# Substitutions in a minibinder against a Deinococcus Knr4/Smi1-like domain-containing protein

Target, a Knr4/Smi1-like domain-containing protein from Deinococcus: MSGIARAWERIEAWYAAQNAADRLLPGATPEQITALEGFLGFALPAELNESLLRHDGSQEGGWPTGTLLGTAGIQSEADTWRDLLGRGMFAGNADHDASEGRDEIRRGWWAHGWIPLDADGAGNGAAIDTTPGPAGRAGQVIDMDHEVGPSGPQHPTLAAYLHAIADRLDAGELVMDAGELTEAPGT

Starting minibinder: MSELERRHAEKRKEKLLELADETDDEKKVFDYFVFIGKLYRQALKEGIDPEELDDEAEKIKELVKEGFDGEELEEVLEELREERRR

Backbone model:
Amino acid sequence: MSGIARAWERIEAWYAAQNAADRLLPGATPEQITALEGFLGFALPAELNESLLRHDGSQEGGWPTGTLLGTAGIQSEADTWRDLLGRGMFAGNADHDASEGRDEIRRGWWAHGWIPLDADGAGNGAAIDTTPGPAGRAGQVIDMDHEVGPSGPQHPTLAAYLHAIADRLDAGELVMDAGELTEAPGT
Amino acid sequence: MSELERRHAEKRKEKLLELADETDDEKKVFDYFVFIGKLYRQALKEGIDPEELDDEAEKIKELVKEGFDGEELEEVLEELREERRR
């Protein structure tokens, strides 16, 4: 069983215990995967392909950061960032702010090889970085923050990202309230 | 992604890029990204059609262009939410 499947089993068990299994969407079709790859211009990392085939993201509000993006959401989020990049909106931010991961993450506020992974809808979220800096690793998970720019890597792999989510769920750090995942009181 | 959710995302992008075409001020574009995102996310939770939000999106854009700070924009966003719920 893959690290992706193990992580998802943990997350699924927690969501089921909360009567919230429907907040995790069904898996994407191969056609949806192919369409996303056509938009991105490259094949998905194997871990992301496996993850999307199991769950094509979450319902809005059903993930700690807001939404785990499915194929349509990944394309929509990447399209927005790529359009802003193409308009020169990051010219004043040639070096991302002095944050962690300077040698691990290539310079700039967006790159075509970044794949949005989750999003709050307001310019923040995690991304899978397929074009890292010289000290980074392809497939590393970075954060993008609208005010600070990229930071991290927060996780070396997508499986590690998912296991970290499962760890927070198992630790009681989050609660499901009316279909929305929020911080537990007193944490 | 639901059809309503998809339409919210498309409209939000449209509004964001309209401001990006109107100014070179990167901070204002990113401030708008934040607050337009919050507007559409709130409205999605309420089941509101994104076409109904044009006046609110324009109000937020005007205040961002005038240089309202994050606290002021948060207050405006809450006022708009309360007005919708009446």

All structures here are computed, and every effect on binding is a prediction drawn from them, not a measurement.

Candidate 1. K13Y replaces a lysine in binder helix 1 that lies against target D79, T80 and D83 and forms salt bridges with the aspartates. The candidate is far inferior to the starting design by the score, and the model cannot place it reliably. Tyrosine probably fails to supply the positive charge this acidic patch favors.

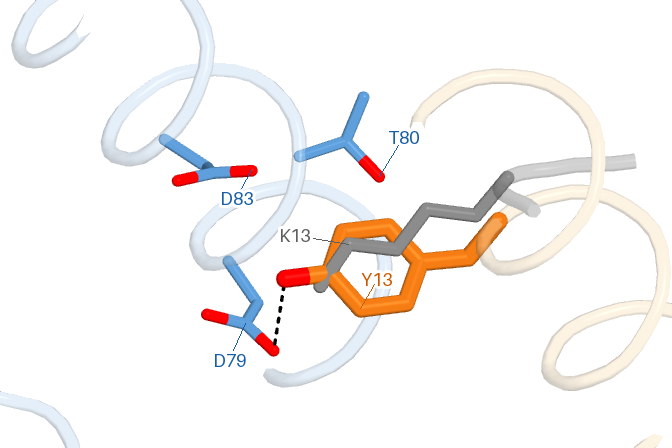
K13Y beside target D79, T80 and D83, with the old side chain gray, the new one orange and target residues blue. In every panel, a dashed line is a polar contact in that particular model; some don't hold up in repeat predictions, and the text doesn't count them.

Candidate 2. E26K, F33M and L44D alter binder helix 2. E26 contacts target M89 and F90 and hydrogen-bonds to the A91 and G92 backbone, F33 rests on W81, L84, A122 and G123, and L44 touches E60. The combination is predicted to be deleterious. K26 keeps only M89, M33 meets just G123 and H146, and D44 brings negative charge near E60. Lost hydrogen bonds, lost aromatic packing and repulsion could each contribute.

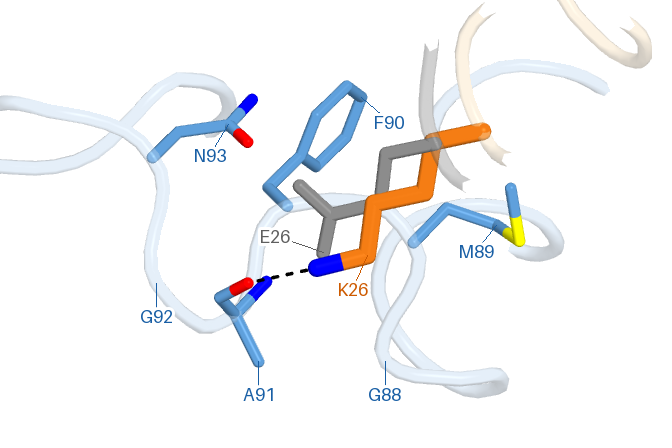
E26K beside the target segment from G88 to N93.

Candidate 3. R41M removes a helix 2 arginine that pairs with target E60 and hydrogen-bonds to the D120 backbone. It underperforms the starting design in silico. Methionine only grazes E60, D120 and G121, suggesting that this polar site needs a charged hydrogen-bond donor as well as length.

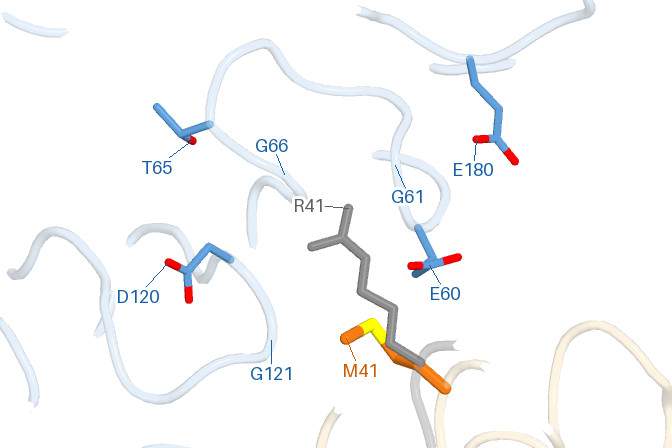
R41M with nearby target residues, including E60, D120 and G121.

Candidate 4. E5S shortens a helix 1 residue in marginal contact with target E60. The modelled interface deteriorates. Serine is equally peripheral, and although binder F33 loses target L84 amid other small shifts, the contacts offer no clear explanation.

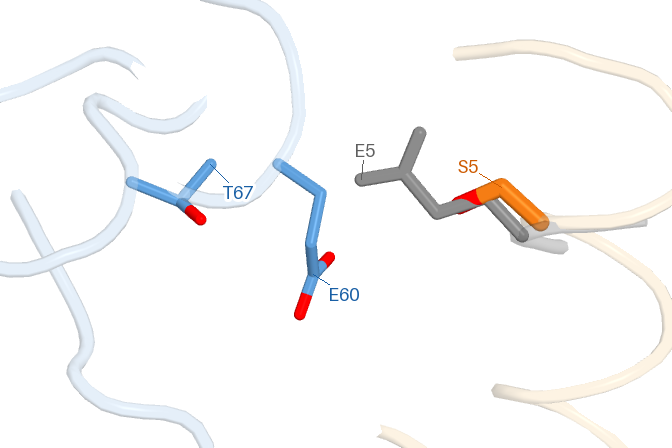
E5S near target E60 and T67.

Candidate 5. K45R exchanges a helix 2 lysine that forms a salt bridge with target E180. The candidate is superior by the score and becomes the current lead. R45 retains E180 and also pairs with E60, probably because its longer reach and broad guanidinium group can serve both carboxylates.

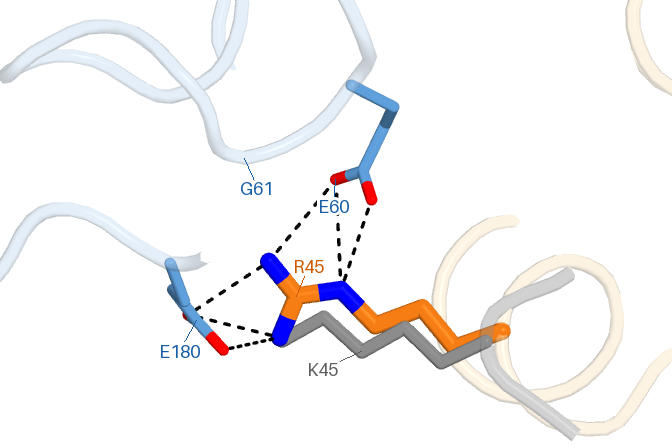
K45R with target E60, G61 and E180.

Candidate 6. V34A trims a helix 2 side chain that rests on target H146. It is predicted to be beneficial and joins K45R in the current lead. Alanine still touches H146, binder F30 now reaches it too, and binder E26 gains a hydrogen bond to the target F90 backbone. The smaller residue may let the helix settle better, despite binder D31 approaching the like-charged target E147.

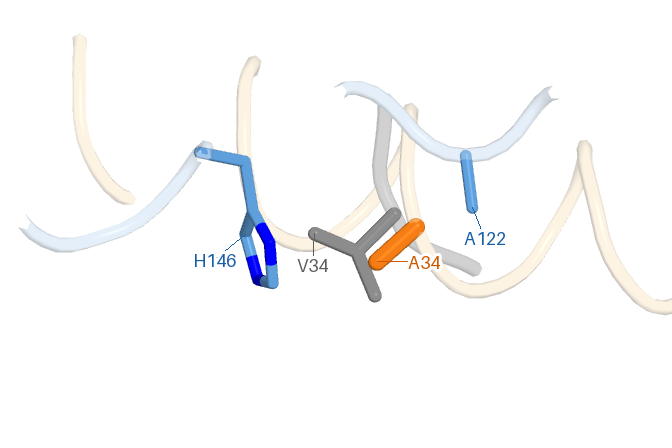
V34A beside target A122 and H146.

Candidate 7. L17F enlarges a helix 1 residue lying against target D83, L84 and R87. By the model, the candidate is less likely to bind than the current lead. The ring keeps the same partners, but binder E26 loses its bond to target F90, and binder F30 leaves H146. The added bulk may shift how helix 2 sits.

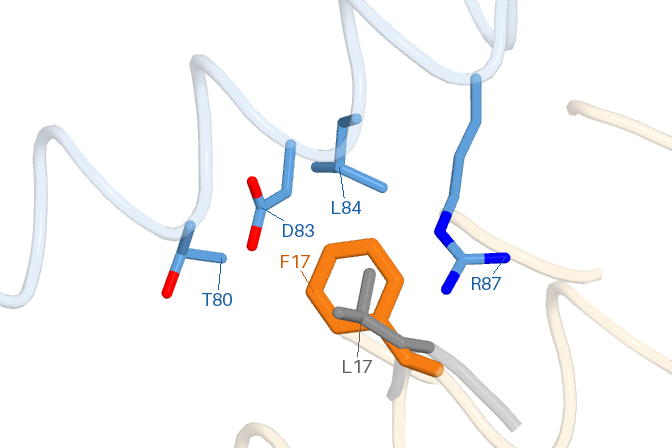
L17F among target T80, D83, L84 and R87.

Candidate 8. K13A truncates the binder lysine paired with target D79 and D83. The predicted effect is strongly deleterious, and no dependable binding arrangement emerges. Since small and large uncharged replacements both fare badly, the missing salt bridges are a likelier cause than crowding.

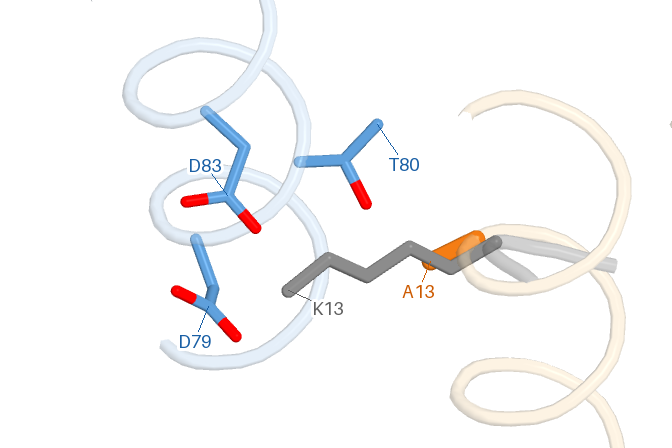
K13A opposite target D79, T80 and D83.

Candidate 9. K13R, A20W and R45Y are made together. Binder K13 pairs with target D79 and D83, A20 in helix 1 skims L84, R87 and M89, and R45 bridges E60 and E180. The candidate underperforms by a wide margin in silico, and its placement is uncertain. Y45 gives up a charge and W20 may crowd the target helix, so arginine at position 13 cannot be judged separately.

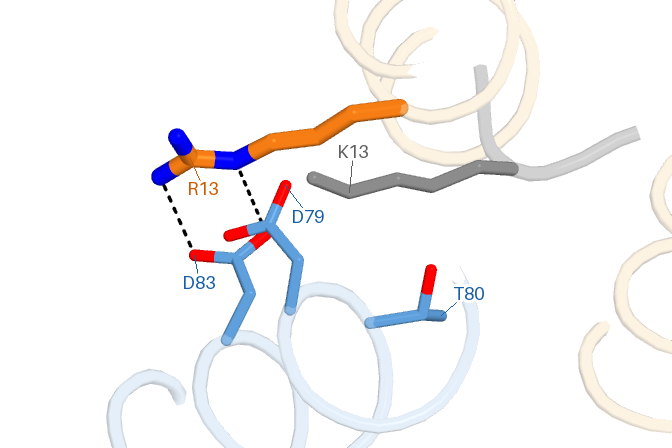
K13R opposite target D79, T80 and D83.

Candidate 10. L17F, D21S and E26M span both binder helices. L17 contacts target D83, L84 and R87, D21 forms a salt bridge with R87, and E26 lies on M89 and F90 while bonding to the F90 and A91 backbone. By the model, binding is much less likely, with no well-defined complex. Losing the polar anchors at 21 and 26 is a plausible but unisolated cause.

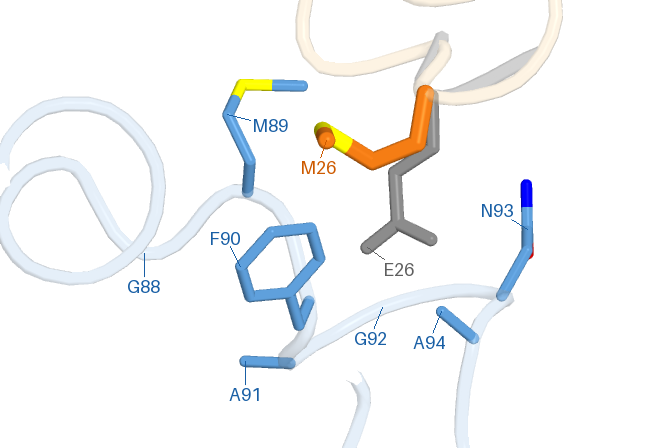
E26M, overlaid on the earlier design's pose, beside target G88 to A94.

Candidate 11. D21Y, A34I and G37W introduce larger side chains. Binder D21 pairs with target R87, A34 touches H146, and G37 in helix 2 just brushes G121 and A122. The result is far inferior by the score, and the model finds no convincing fit. The lost salt bridge, crowding along helix 2, or both may be responsible.

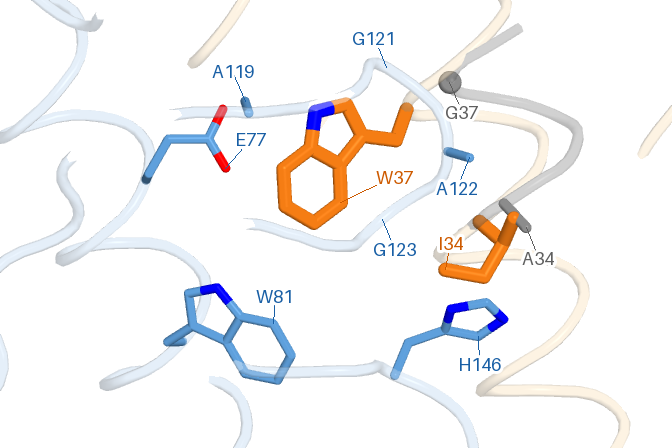
G37W and A34I near target residues including W81, G121, A122 and H146.

Candidate 12. G37Y alone changes the binder glycine facing target G121 and A122. The modelled interface deteriorates sharply. Tyrosine contacts G121, but binder L17 and F33 both lose target L84, and E26 loses its bond to F90. A ring here probably wedges the binder away from its other partners.

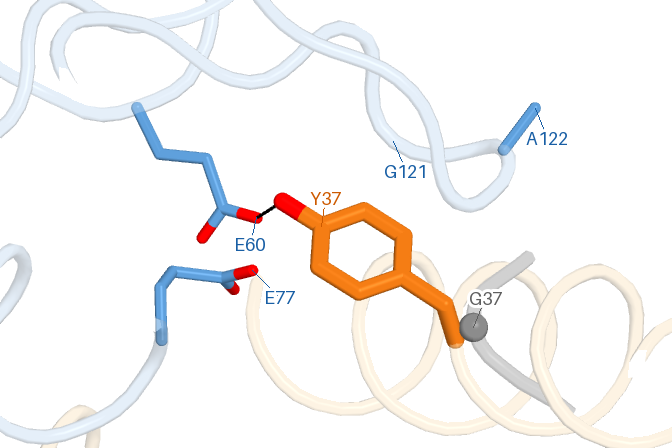
G37Y with target E60, E77, G121 and A122.

Candidate 13. E26V replaces the binder glutamate that lies on target M89 and F90 and bonds to that loop's backbone. It falls far below the current lead by the score. Valine keeps the packing but cannot form side-chain hydrogen bonds. Binder F30 loses target W109 and F33 loses W81, and a new salt bridge from binder K27 to target E147 does not compensate. A polar tip at 26 may help position the helix.

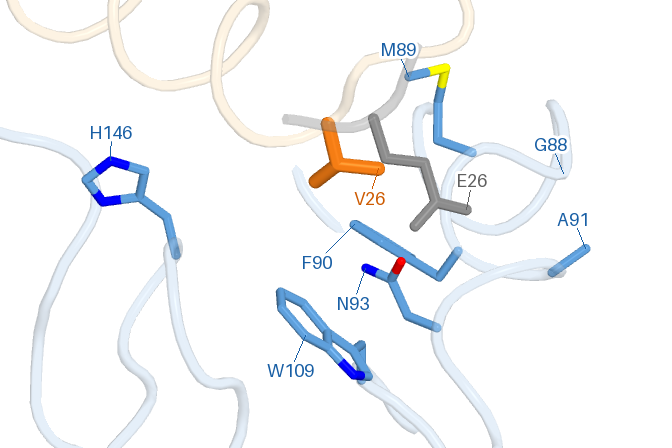
E26V among target residues including M89, F90, A91 and N93.

Candidate 14. L17F, E26Q and F30M are combined. Binder L17 contacts target D83, L84 and R87, E26 engages the M89–A91 loop, and F30 in helix 2 sits among W81, F90, W109 and H146. The candidate outperforms the current lead in silico and replaces it, carrying all three substitutions forward. F17 adds T80, Q26 adds W109 and hydrogen-bonds to N93, and M30 keeps W81, F90 and H146. Binder D31 also moves away from target E147. Because L17F alone scores worse, the gain presumably depends on Q26, M30 or their interplay with F17.

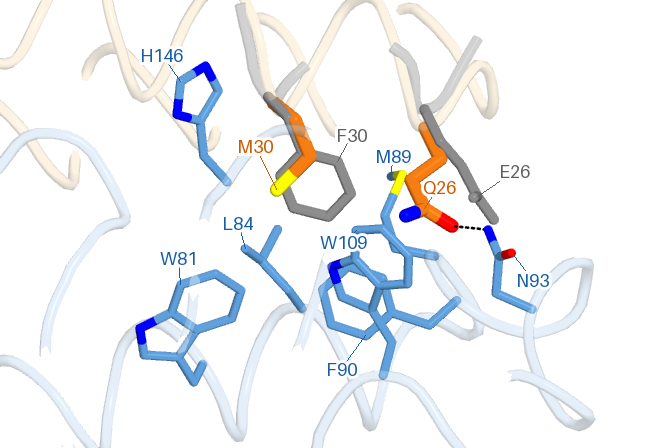
E26Q and F30M with target residues including W81, F90, N93, W109 and H146.

Candidate 15. L16Y changes a helix 1 leucine that now only brushes target T80 and L84. It is predicted to be strongly deleterious. Tyrosine packs against both, but binder R12 loses its hydrogen bond to the target G121 backbone, K13 packs less against D79, and Q26 leaves W109. The ring seems to gain local contact by disturbing its neighbors.

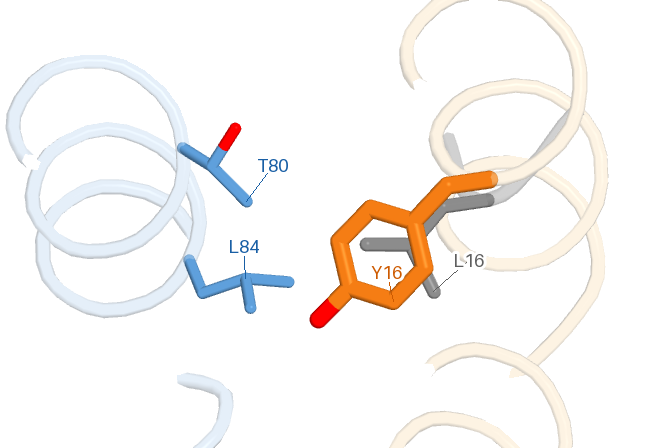
L16Y beside target T80 and L84.

Candidate 16. L16W, D25N and V29F are made together. Binder L16 grazes target T80 and L84, D25 in the loop between the helices grazes M89, and V29 in helix 2 rests on M89. The modelled interface deteriorates greatly. W16 touches T80, F29 touches L84 and M89, and N25 has no stable partner. Binder R12 again loses its G121 bond and K13 its packing on D79, which suggests crowding at 16 without excluding the other substitutions.

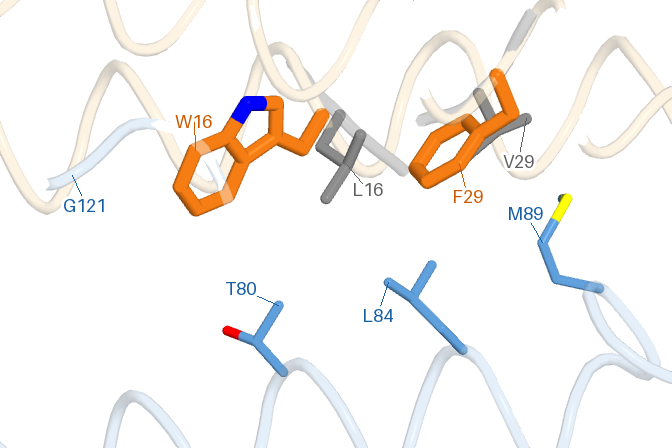
V29F and L16W near target T80, L84, M89 and G121.

Candidate 14 is the best design overall. It carries L17F, E26Q, F30M, V34A and K45R, has a confidently modelled interface, and is far superior to the starting design by the score.

Final minibinder: MSELERRHAEKRKEKLFELADETDDQKKVMDYFAFIGKLYRQALREGIDPEELDDEAEKIKELVKEGFDGEELEEVLEELREERRR

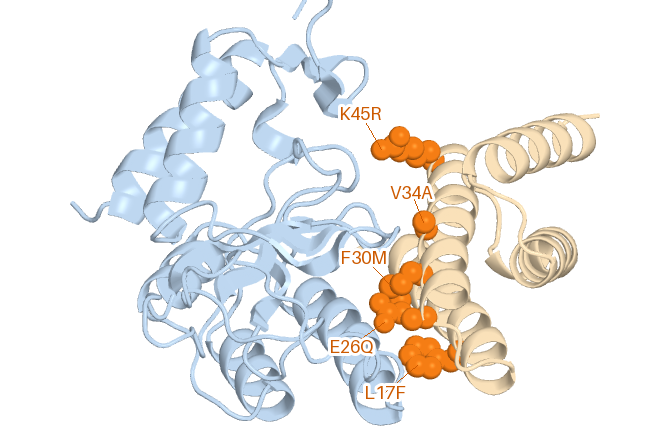
The final complex, with the target pale blue, the binder pale orange and side chains that differ from the start as orange spheres.

Against this target, the predictions favor complementary charges around a closely fitted hydrophobic center. On the binder, they favor lysine at 13 for target D79 and D83, arginine at 41 for E60, and arginine at 45 for both E60 and E180. The best model also retains binder D21 against target R87 and binder R12 against the G121 backbone, though neither is tested alone.

In the center, binder F33 covers target W81 and L84, M30 meets W81, F90 and H146, and V29 rests on M89. Position 26 appears to need a long side chain that can accept a hydrogen bond from the target loop, as glutamate or glutamine can. Phenylalanine at 17 is favored only in the company of Q26 and M30. The models prefer small residues at 34 and 37, and they disfavor aromatic bulk at 16 and 37, uncharged replacements at 13 and 41, and a purely hydrophobic residue at 26.